A phenylalanine on a loop between helices is the most distinctive residue of this site on an anti-sigma factor antagonist from Spirochaetota. Beside it runs a helix that offers a methionine, a glycine and some glutamates. The binder is a nanobody, and its variants are ranked one step at a time against the incumbent, the best design so far. Every structure here is modeled, and every verdict on binding is a prediction from scoring that model, not a measurement.

Target sequence: MDHLNITERQGDTYVMLEIIGTVNSYTYSDFQQRVYNLIERTNLVLDMARVSSLSSSGLGVLMSAVEIGQERGHRLYIMNPSEIVRMAIDSTGFPELFPIIRSLNEVR

Starting nanobody: QLQLVESGGGLVQAGGSLRLSCTASGSTWFAGWFRQGPGKEREFVAVISWSSKLTYYVDSVKGRFTISRDNAKNTLYLQMNSLKSEDTAVYYCAAHADMINPPLYWGKGTRVTVSS

Here is the predicted structure of the unmutated complex.
């Protein structure tokens, strides 16, 4: 079952995307487009608590977003990552690249 | 398949300096260094992005080690200054080849021994 739902909420200094479902080769383009577009323009919070699957290409989107954010002066935050997302982040070998937060109050 | 070859390891006196190199068989994306000391688990040392604008270091090496890269030569570097006996380890290069399928590839390692 390859389904991805992305809901956007505007904050004062950031945008939050709630990501629900599966990030894989079938849903990857929508995920990539939404993430890259936003991190280029603003700080971005990804609520990944309800991500049930994250492919290596989905993980590549997160790594690229970190780099785009650094270049643009915007920060990427991962909020409440599911166990699958946490394992994927750890598998990069570089989990320190990804600020993990528990609530929007931690966004700077 | 990406191949990574480390070089530059050796024996050095405490307080000394050493520069490690890692030559890749192709382009790399995020790349970094890990080390494994005697009887210890492998630990993260440093990472650098493709553009070199983002770097991160483990606290124990901050201010002493500098990671850098030369993308034209597909080469990653680790400049190690003010070396201490606890820096003794096999140093491994690790890198992602591209952003679509980012498996982490590993070198065979190069040994660094810091004598007092």
């Amino acid at each position: 079952m390859d389904h991805l739902n992305i809901t956007e909420r505007q904050g004062d200094t950031y945008v939050m995307l709630e990501i629900i479902g599966t990030v894989n080769s079938y849903t990857y383009s929508d995920f990539q487009q939404r993430v890259y577009n936003l991190i280029e323009r603003t700080n971005l919070v990804l609520d990944m608590a309800r991500v049930s699957s994250l492919s290596s290409s989905g993980l590549g989107v997160l790594m690229s977003a970190v780099e785009i954010g650094q270049e643009r002066g915007h920060r990427l935050y991962i909020m409440n990552p599911s166990e699958i997302v946490r394992m994927a982040i750890d598998s990069t070998g570089f989990p320190e690249l990804f600020p993990i937060i528990r609530s929007l109050n931690e966004v700077r | 398949q990406l191949q990574l070859v480390e070089s530059g390891g050796g024996l050095v006196q405490a307080g000394g300096s050493l520069r490690l190199s890692c030559t890749a068989s192709g382009s790399t994306w995020f790349a970094g260094w890990f080390r494994q000391g005697p009887g210890k688990e492998r630990e993260f040392v440093a990472v650098i992005s493709w553009s070199s604008k983002l770097t991160y270091y483990v606290d124990s090496v901050k201010g002493r080690f500098t990671i850098s890269r030369d993308n034209a030569k597909n080469t990653l570097y680790l400049q190690m200054n003010s070396l201490k006996s606890e820096d003794t380890a096999v140093y491994y290069c690790a890198a992602h080849a591209d952003m679509i399928n980012p498996p982490l590839y590993w070198g065979k390692g190069t040994r660094v021994t810091v004598s007092s």

Numbering runs sequentially along each chain, with no antibody scheme. At the start, that target phenylalanine, F94, is surrounded by the binder's F30, F34, F44, V47, H96 and L104.

What does H96F do to the starting design? Predicted affinity falls. The binder's H96 rests against target M63, T92 and F94 and hydrogen-bonds to the backbone of T92. Phenylalanine keeps a flat ring but cannot make that bond, a plausible cost, although the variant has no reliable pose to confirm it.

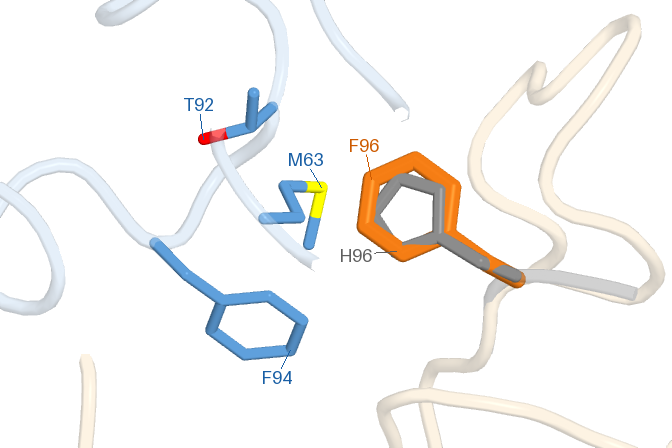
H96F beside target M63, T92 and F94, with the old side chain in gray, the new one in orange and target residues in blue. In every panel, a dashed line is a polar contact in that particular model; only those that persist from model to model count as bonds in the text.

How does H96W compare? It too is a poorer predicted binder than the incumbent, and its placement is uncertain. Tryptophan can donate a hydrogen bond, but from a bigger ring with different geometry, so it probably cannot reach the target's T92 backbone while fitting between M63 and F94.

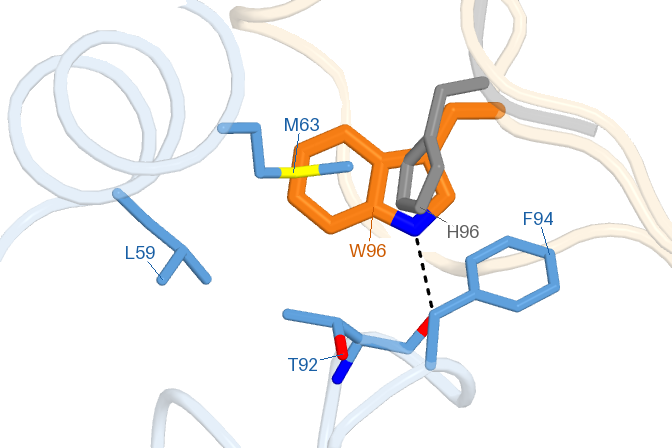
H96W with target L59, M63, T92 and F94.

What happens with W29F+H96L+P102L? The combination is inferior by the score. In the incumbent, binder W29 lies across target G60, M63 and S64 and hydrogen-bonds to E67, while binder P102 touches target S56. The mutations remove the hydrogen-bonding groups of both W29 and H96, but with simultaneous changes and no dependable pose, none can be singled out.

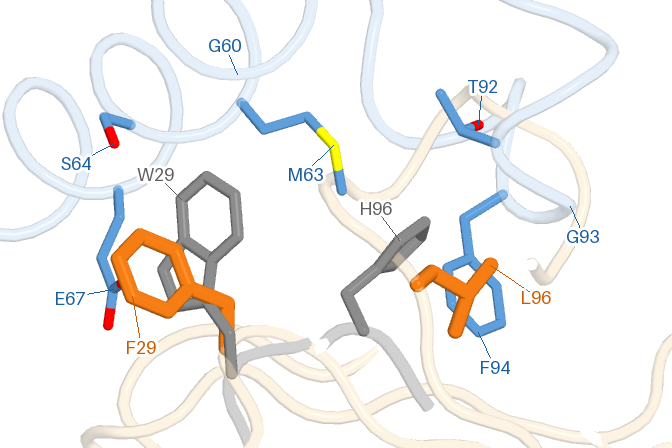
W29F and H96L laid onto the earlier pose, with target G60, M63, S64, E67, T92, G93 and F94.

And F30H, which trades one ring for another? Predicted affinity is lower. The binder's F30 sits in a greasy patch made of target M63, F94 and L97. The variant cannot be placed with confidence, but a polar ring would likely give up water there and get little in return.

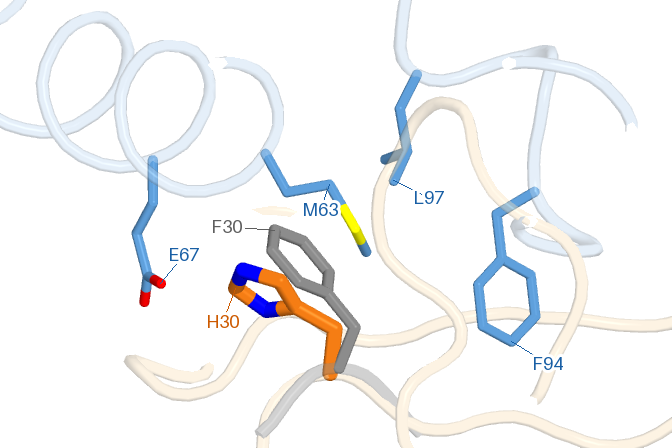
F30H laid onto the earlier pose, near target M63, E67, F94 and L97.

What comes of adding a charge with L54D? The result is a poorer predicted binder, with no settled pose. Binder L54 leans on target Q70 and L97. Aspartate offers less nonpolar surface, and its charge may be unwelcome on a face that already carries several glutamates.

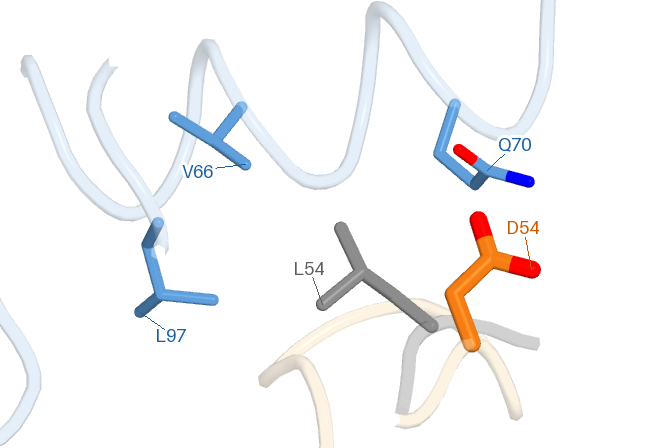
L54D laid onto the earlier pose, near target V66, Q70 and L97.

How does M99S fare? Predicted affinity rises sharply, and this variant becomes the incumbent. The binder's methionine only grazes target Y36, G60 and S64, and the serine is just as lightly engaged with S56, S57 and G60. Such faint contacts do not explain so large a gain.

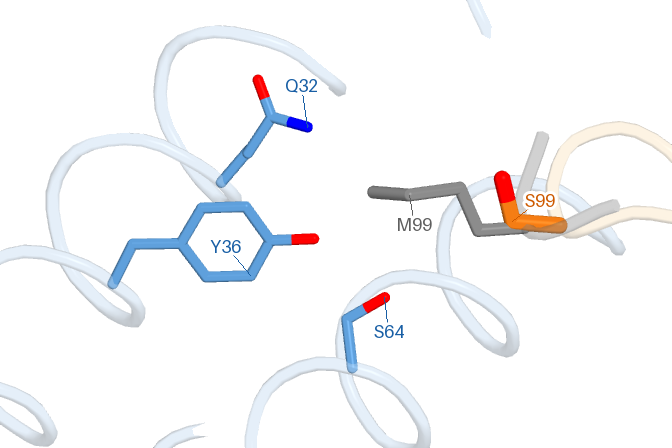
M99S with target Q32, Y36 and S64.

With S99 in place, what does S51I do? It is far inferior by the score. The hydroxyl of binder S51 hydrogen-bonds to target E67. Isoleucine would put a branched hydrocarbon beside that carboxylate, a likely source of the loss, though the new arrangement is not reliably modeled.

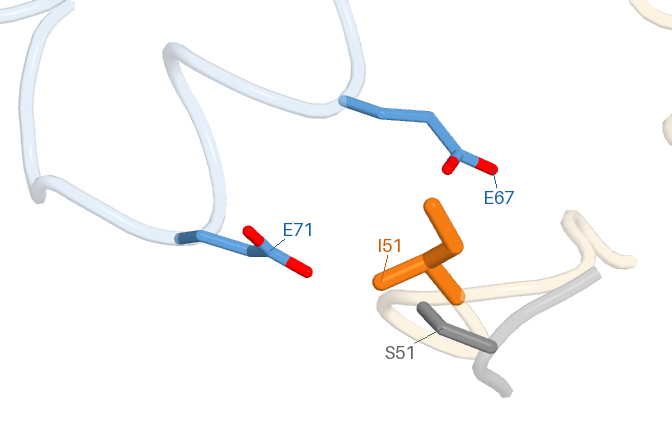
S51I with target E67 and E71.

What about W29N? Predicted affinity falls steeply, and no trustworthy pose emerges. Binder W29 covers target G60, M63 and S64. Glycine leaves a shallow hollow on a helix that a broad ring can fill, and asparagine is probably too small and polar for the job.

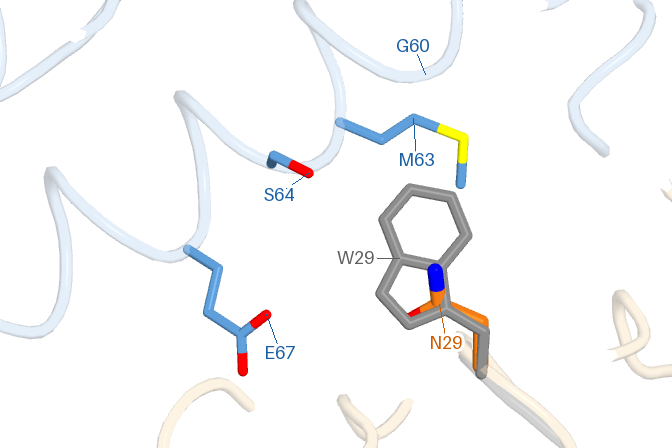
W29N laid onto the earlier pose, near target G60, M63, S64 and E67.

Where does I100V+N101D+P103T, in the binder's third variable loop, land? It is a better predicted binder, and all three mutations are carried forward. V100 keeps the backbone hydrogen bond that I100 makes to target S56. N101 brushes that same serine, whereas D101 has no lasting contact, and position 103 has none before or after. The benefit may lie in the loop's own shape, but the contacts don't show it, and no single mutation can take the credit.

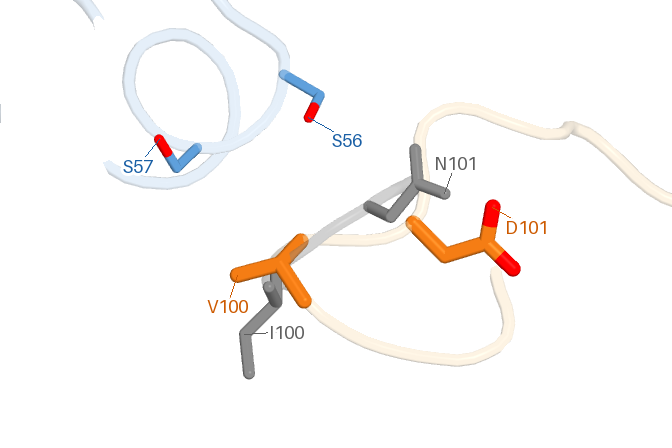
I100V and N101D with target S56 and S57.

What is the effect of V47Y? Predicted affinity is much lower. Binder V47 fits against target F94 and L97, in the middle of the hydrophobic cluster. The variant's pose is unresolved, but a tyrosine ring probably needs more room than this spot allows.

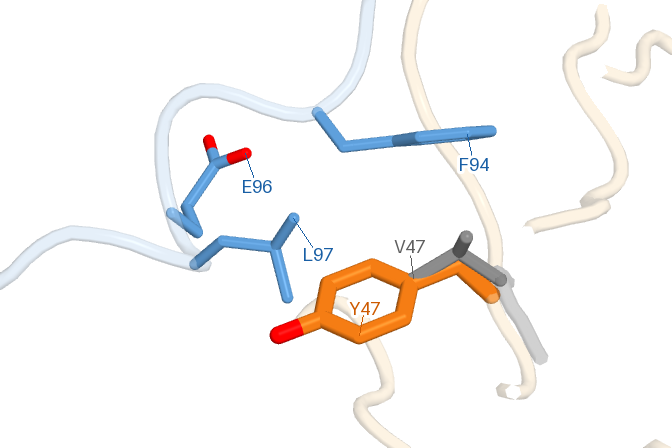
V47Y with target F94, E96 and L97.

How does the design respond to W29S+F30L+Y56K? It becomes a far poorer predicted binder, with no convincing placement. The incumbent sets W29 against target G60 and M63, F30 against M63, F94 and L97, and Y56 against E96. Lysine could in principle pair with that glutamate, but losing all these rings presumably strips away too much packing. This step cannot divide the cost among them.

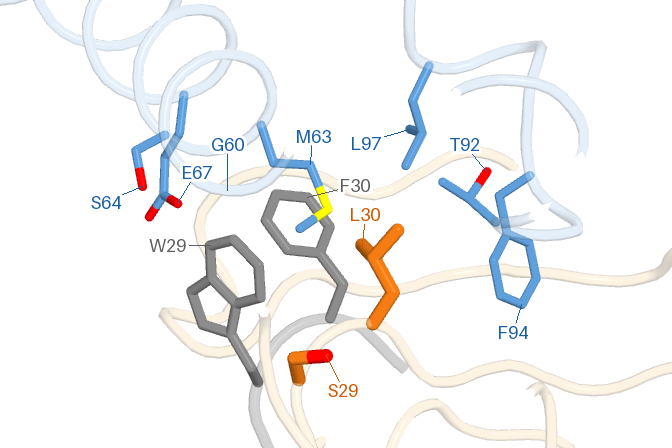
W29S and F30L with target G60, M63, S64, E67, T92, F94 and L97.

What does P102L do on its own? It is far superior by the score and joins the incumbent. The binder's proline touches target S56, whereas leucine reaches target L59, and binder H96 picks up packing against target M63. Leucine against leucine is a natural hydrophobic match, and removing proline may also let the loop settle differently. The same mutation is part of the inferior W29F+H96L+P102L on an earlier background, a reminder that a group's result is no verdict on each member.

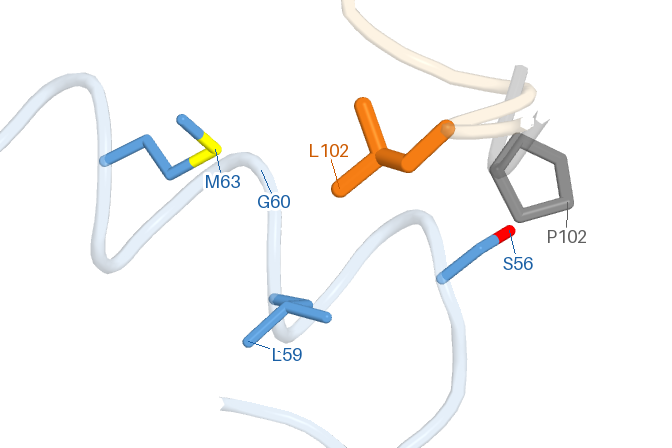
P102L with target S56, L59, G60 and M63.

What if S99M restores the original methionine? Predicted affinity is essentially unchanged, so S99 stays. Both side chains skim target S56 and G60, and methionine also grazes S64. Serine's earlier advantage therefore seems to depend on the surrounding loop, which has since changed at positions 100 to 103.

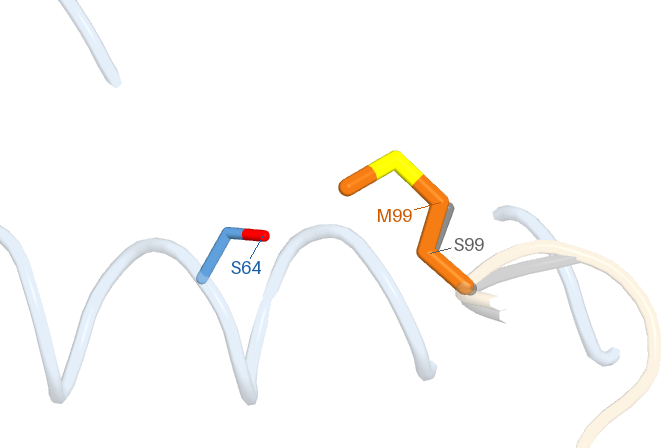
S99M with target S64.

How does L102Y rank? Predicted affinity falls a long way. The tyrosine touches target S56, L59 and G60 and hydrogen-bonds to the G60 backbone, but binder V100 loses its backbone bond to target S56. The larger ring may push the loop out of position, so that added contacts come with a worse overall fit.

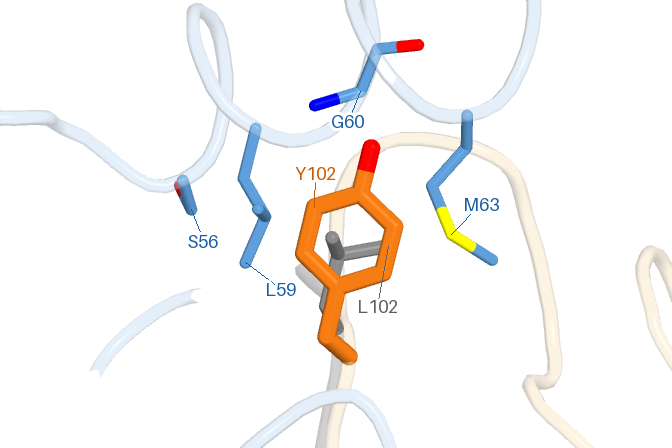
L102Y with target S56, L59, G60 and M63.

What does S51I do on the present background? Once again it is far inferior by the score, this time with a pose to inspect. Isoleucine lies against target E67, which now hydrogen-bonds to binder W29 and to the backbone at binder positions 51 and 52, while W29 also meets target S64. Yet the serine's hydroxyl bond is gone, binder K53 loses its packing and salt bridge with target E71, and binder L54 leaves target V66. The new contacts apparently do not repay those losses.

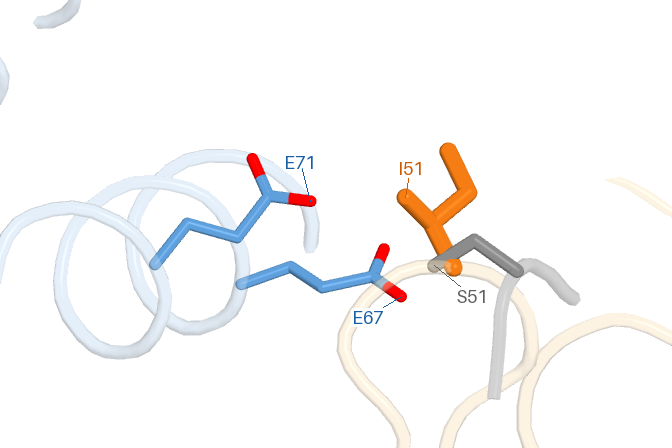
S51I beside target E67 and E71.

What follows from G32L+V47W+V100I? This is a much poorer predicted binder, and its pose is uncertain. Binder G32 only just reaches target F94, and V47 sits against F94 and L97, so enlarging both probably crowds the phenylalanine, in keeping with V47Y. Isoleucine at 100 makes the backbone bond to target S56 in an earlier design and is a less likely cause, though nothing is isolated here.

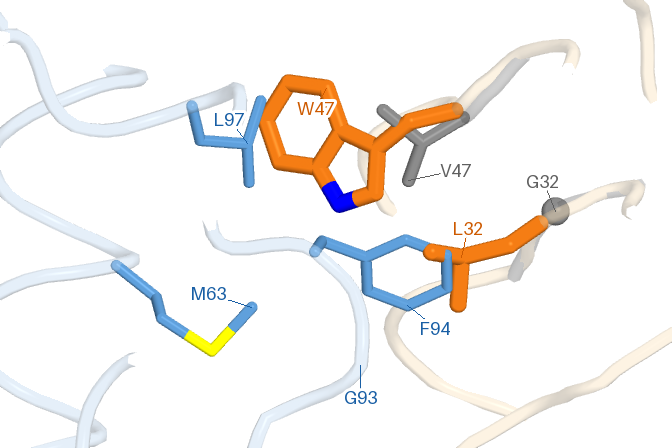
G32L and V47W laid onto the earlier pose, near target M63, G93, F94 and L97.

And V100F? Predicted affinity holds about level, and the incumbent keeps its valine. Phenylalanine makes the same backbone hydrogen bond to target S56. A contact made through the main chain can be indifferent to the side chain, which likely explains the tolerance.

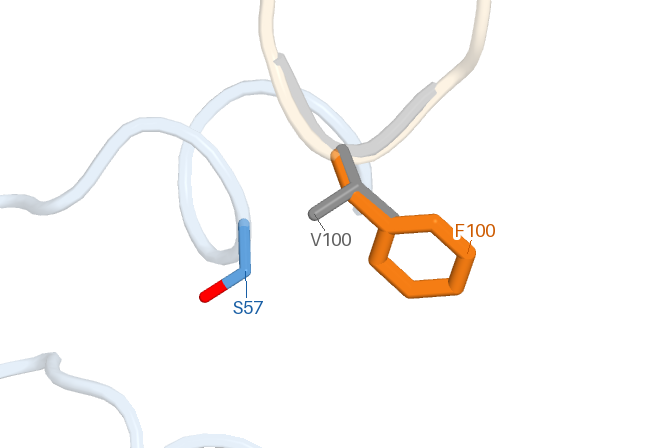
V100F with target S57.

How does S51M+L54I+V100E turn out? Predicted affinity is far lower. Binder I54 keeps leucine's contacts with target V66, E67 and Q70, but M51 and E100 make no steady contact, so their predecessors' bonds to target E67 and S56 disappear. Binder S49 also loses its bond to E67, K53 stops packing against target E71, and W29 shifts from target G60 toward S64 and E67, bonding to the latter. The disrupted polar network echoes S51I, though the mutations' separate shares are unknown.

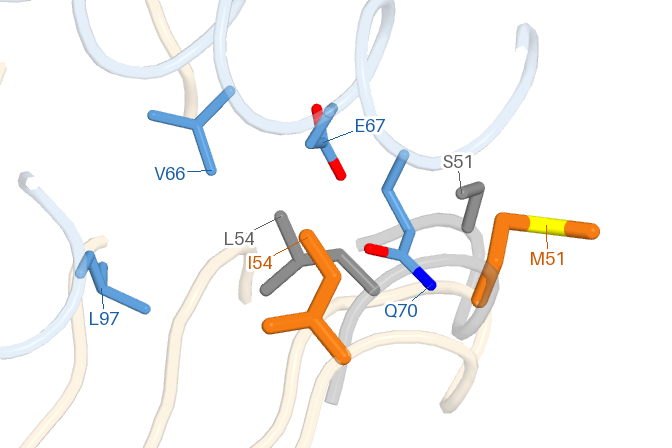
S51M and L54I with target V66, E67, Q70 and L97.

The best design overall carries M99S+I100V+N101D+P102L+P103T, all in the third variable loop. It is a far better predicted binder than the start, and its interface is modeled with confidence.

Final nanobody: QLQLVESGGGLVQAGGSLRLSCTASGSTWFAGWFRQGPGKEREFVAVISWSSKLTYYVDSVKGRFTISRDNAKNTLYLQMNSLKSEDTAVYYCAAHADSVDLTLYWGKGTRVTVSS

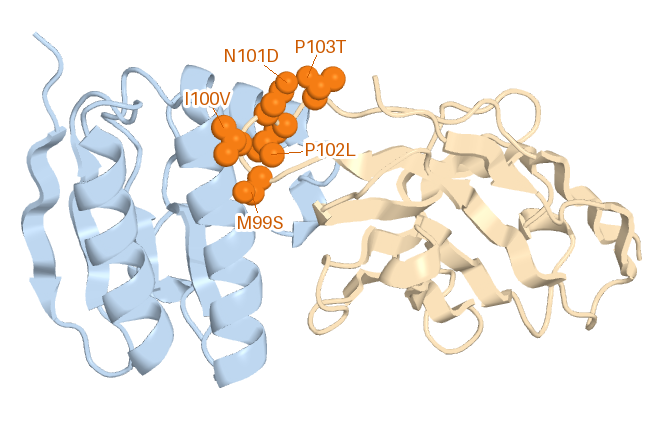
The whole final complex, with the target in pale blue, the binder in pale orange and side chains that differ from the start as orange spheres.

For this target, the predictions favor a close-fitting hydrophobic cradle around F94, built from binder F30, F34, F44, V47 and L104 and completed by a histidine at 96 that both packs and bonds to the target's T92 backbone. Along the neighboring helix, they favor a broad tryptophan at binder position 29 over target G60 and M63, a leucine at 102 against L59, and an aliphatic residue at 54 by V66 and Q70. At the acidic edge, the preferred model has the small hydroxyls of binder S49 and S51 bonding to E67, K53 pairing with E71, and Y56 resting on E96.

Binder positions 99 and 100 allow some variety in the final loop, where the backbone bond to target S56 appears worth preserving. The predictions argue against polar replacements at 29, 30 and 54, other rings at 96, a hydrophobic side chain at 51, and bulky aromatics at 47 or 102.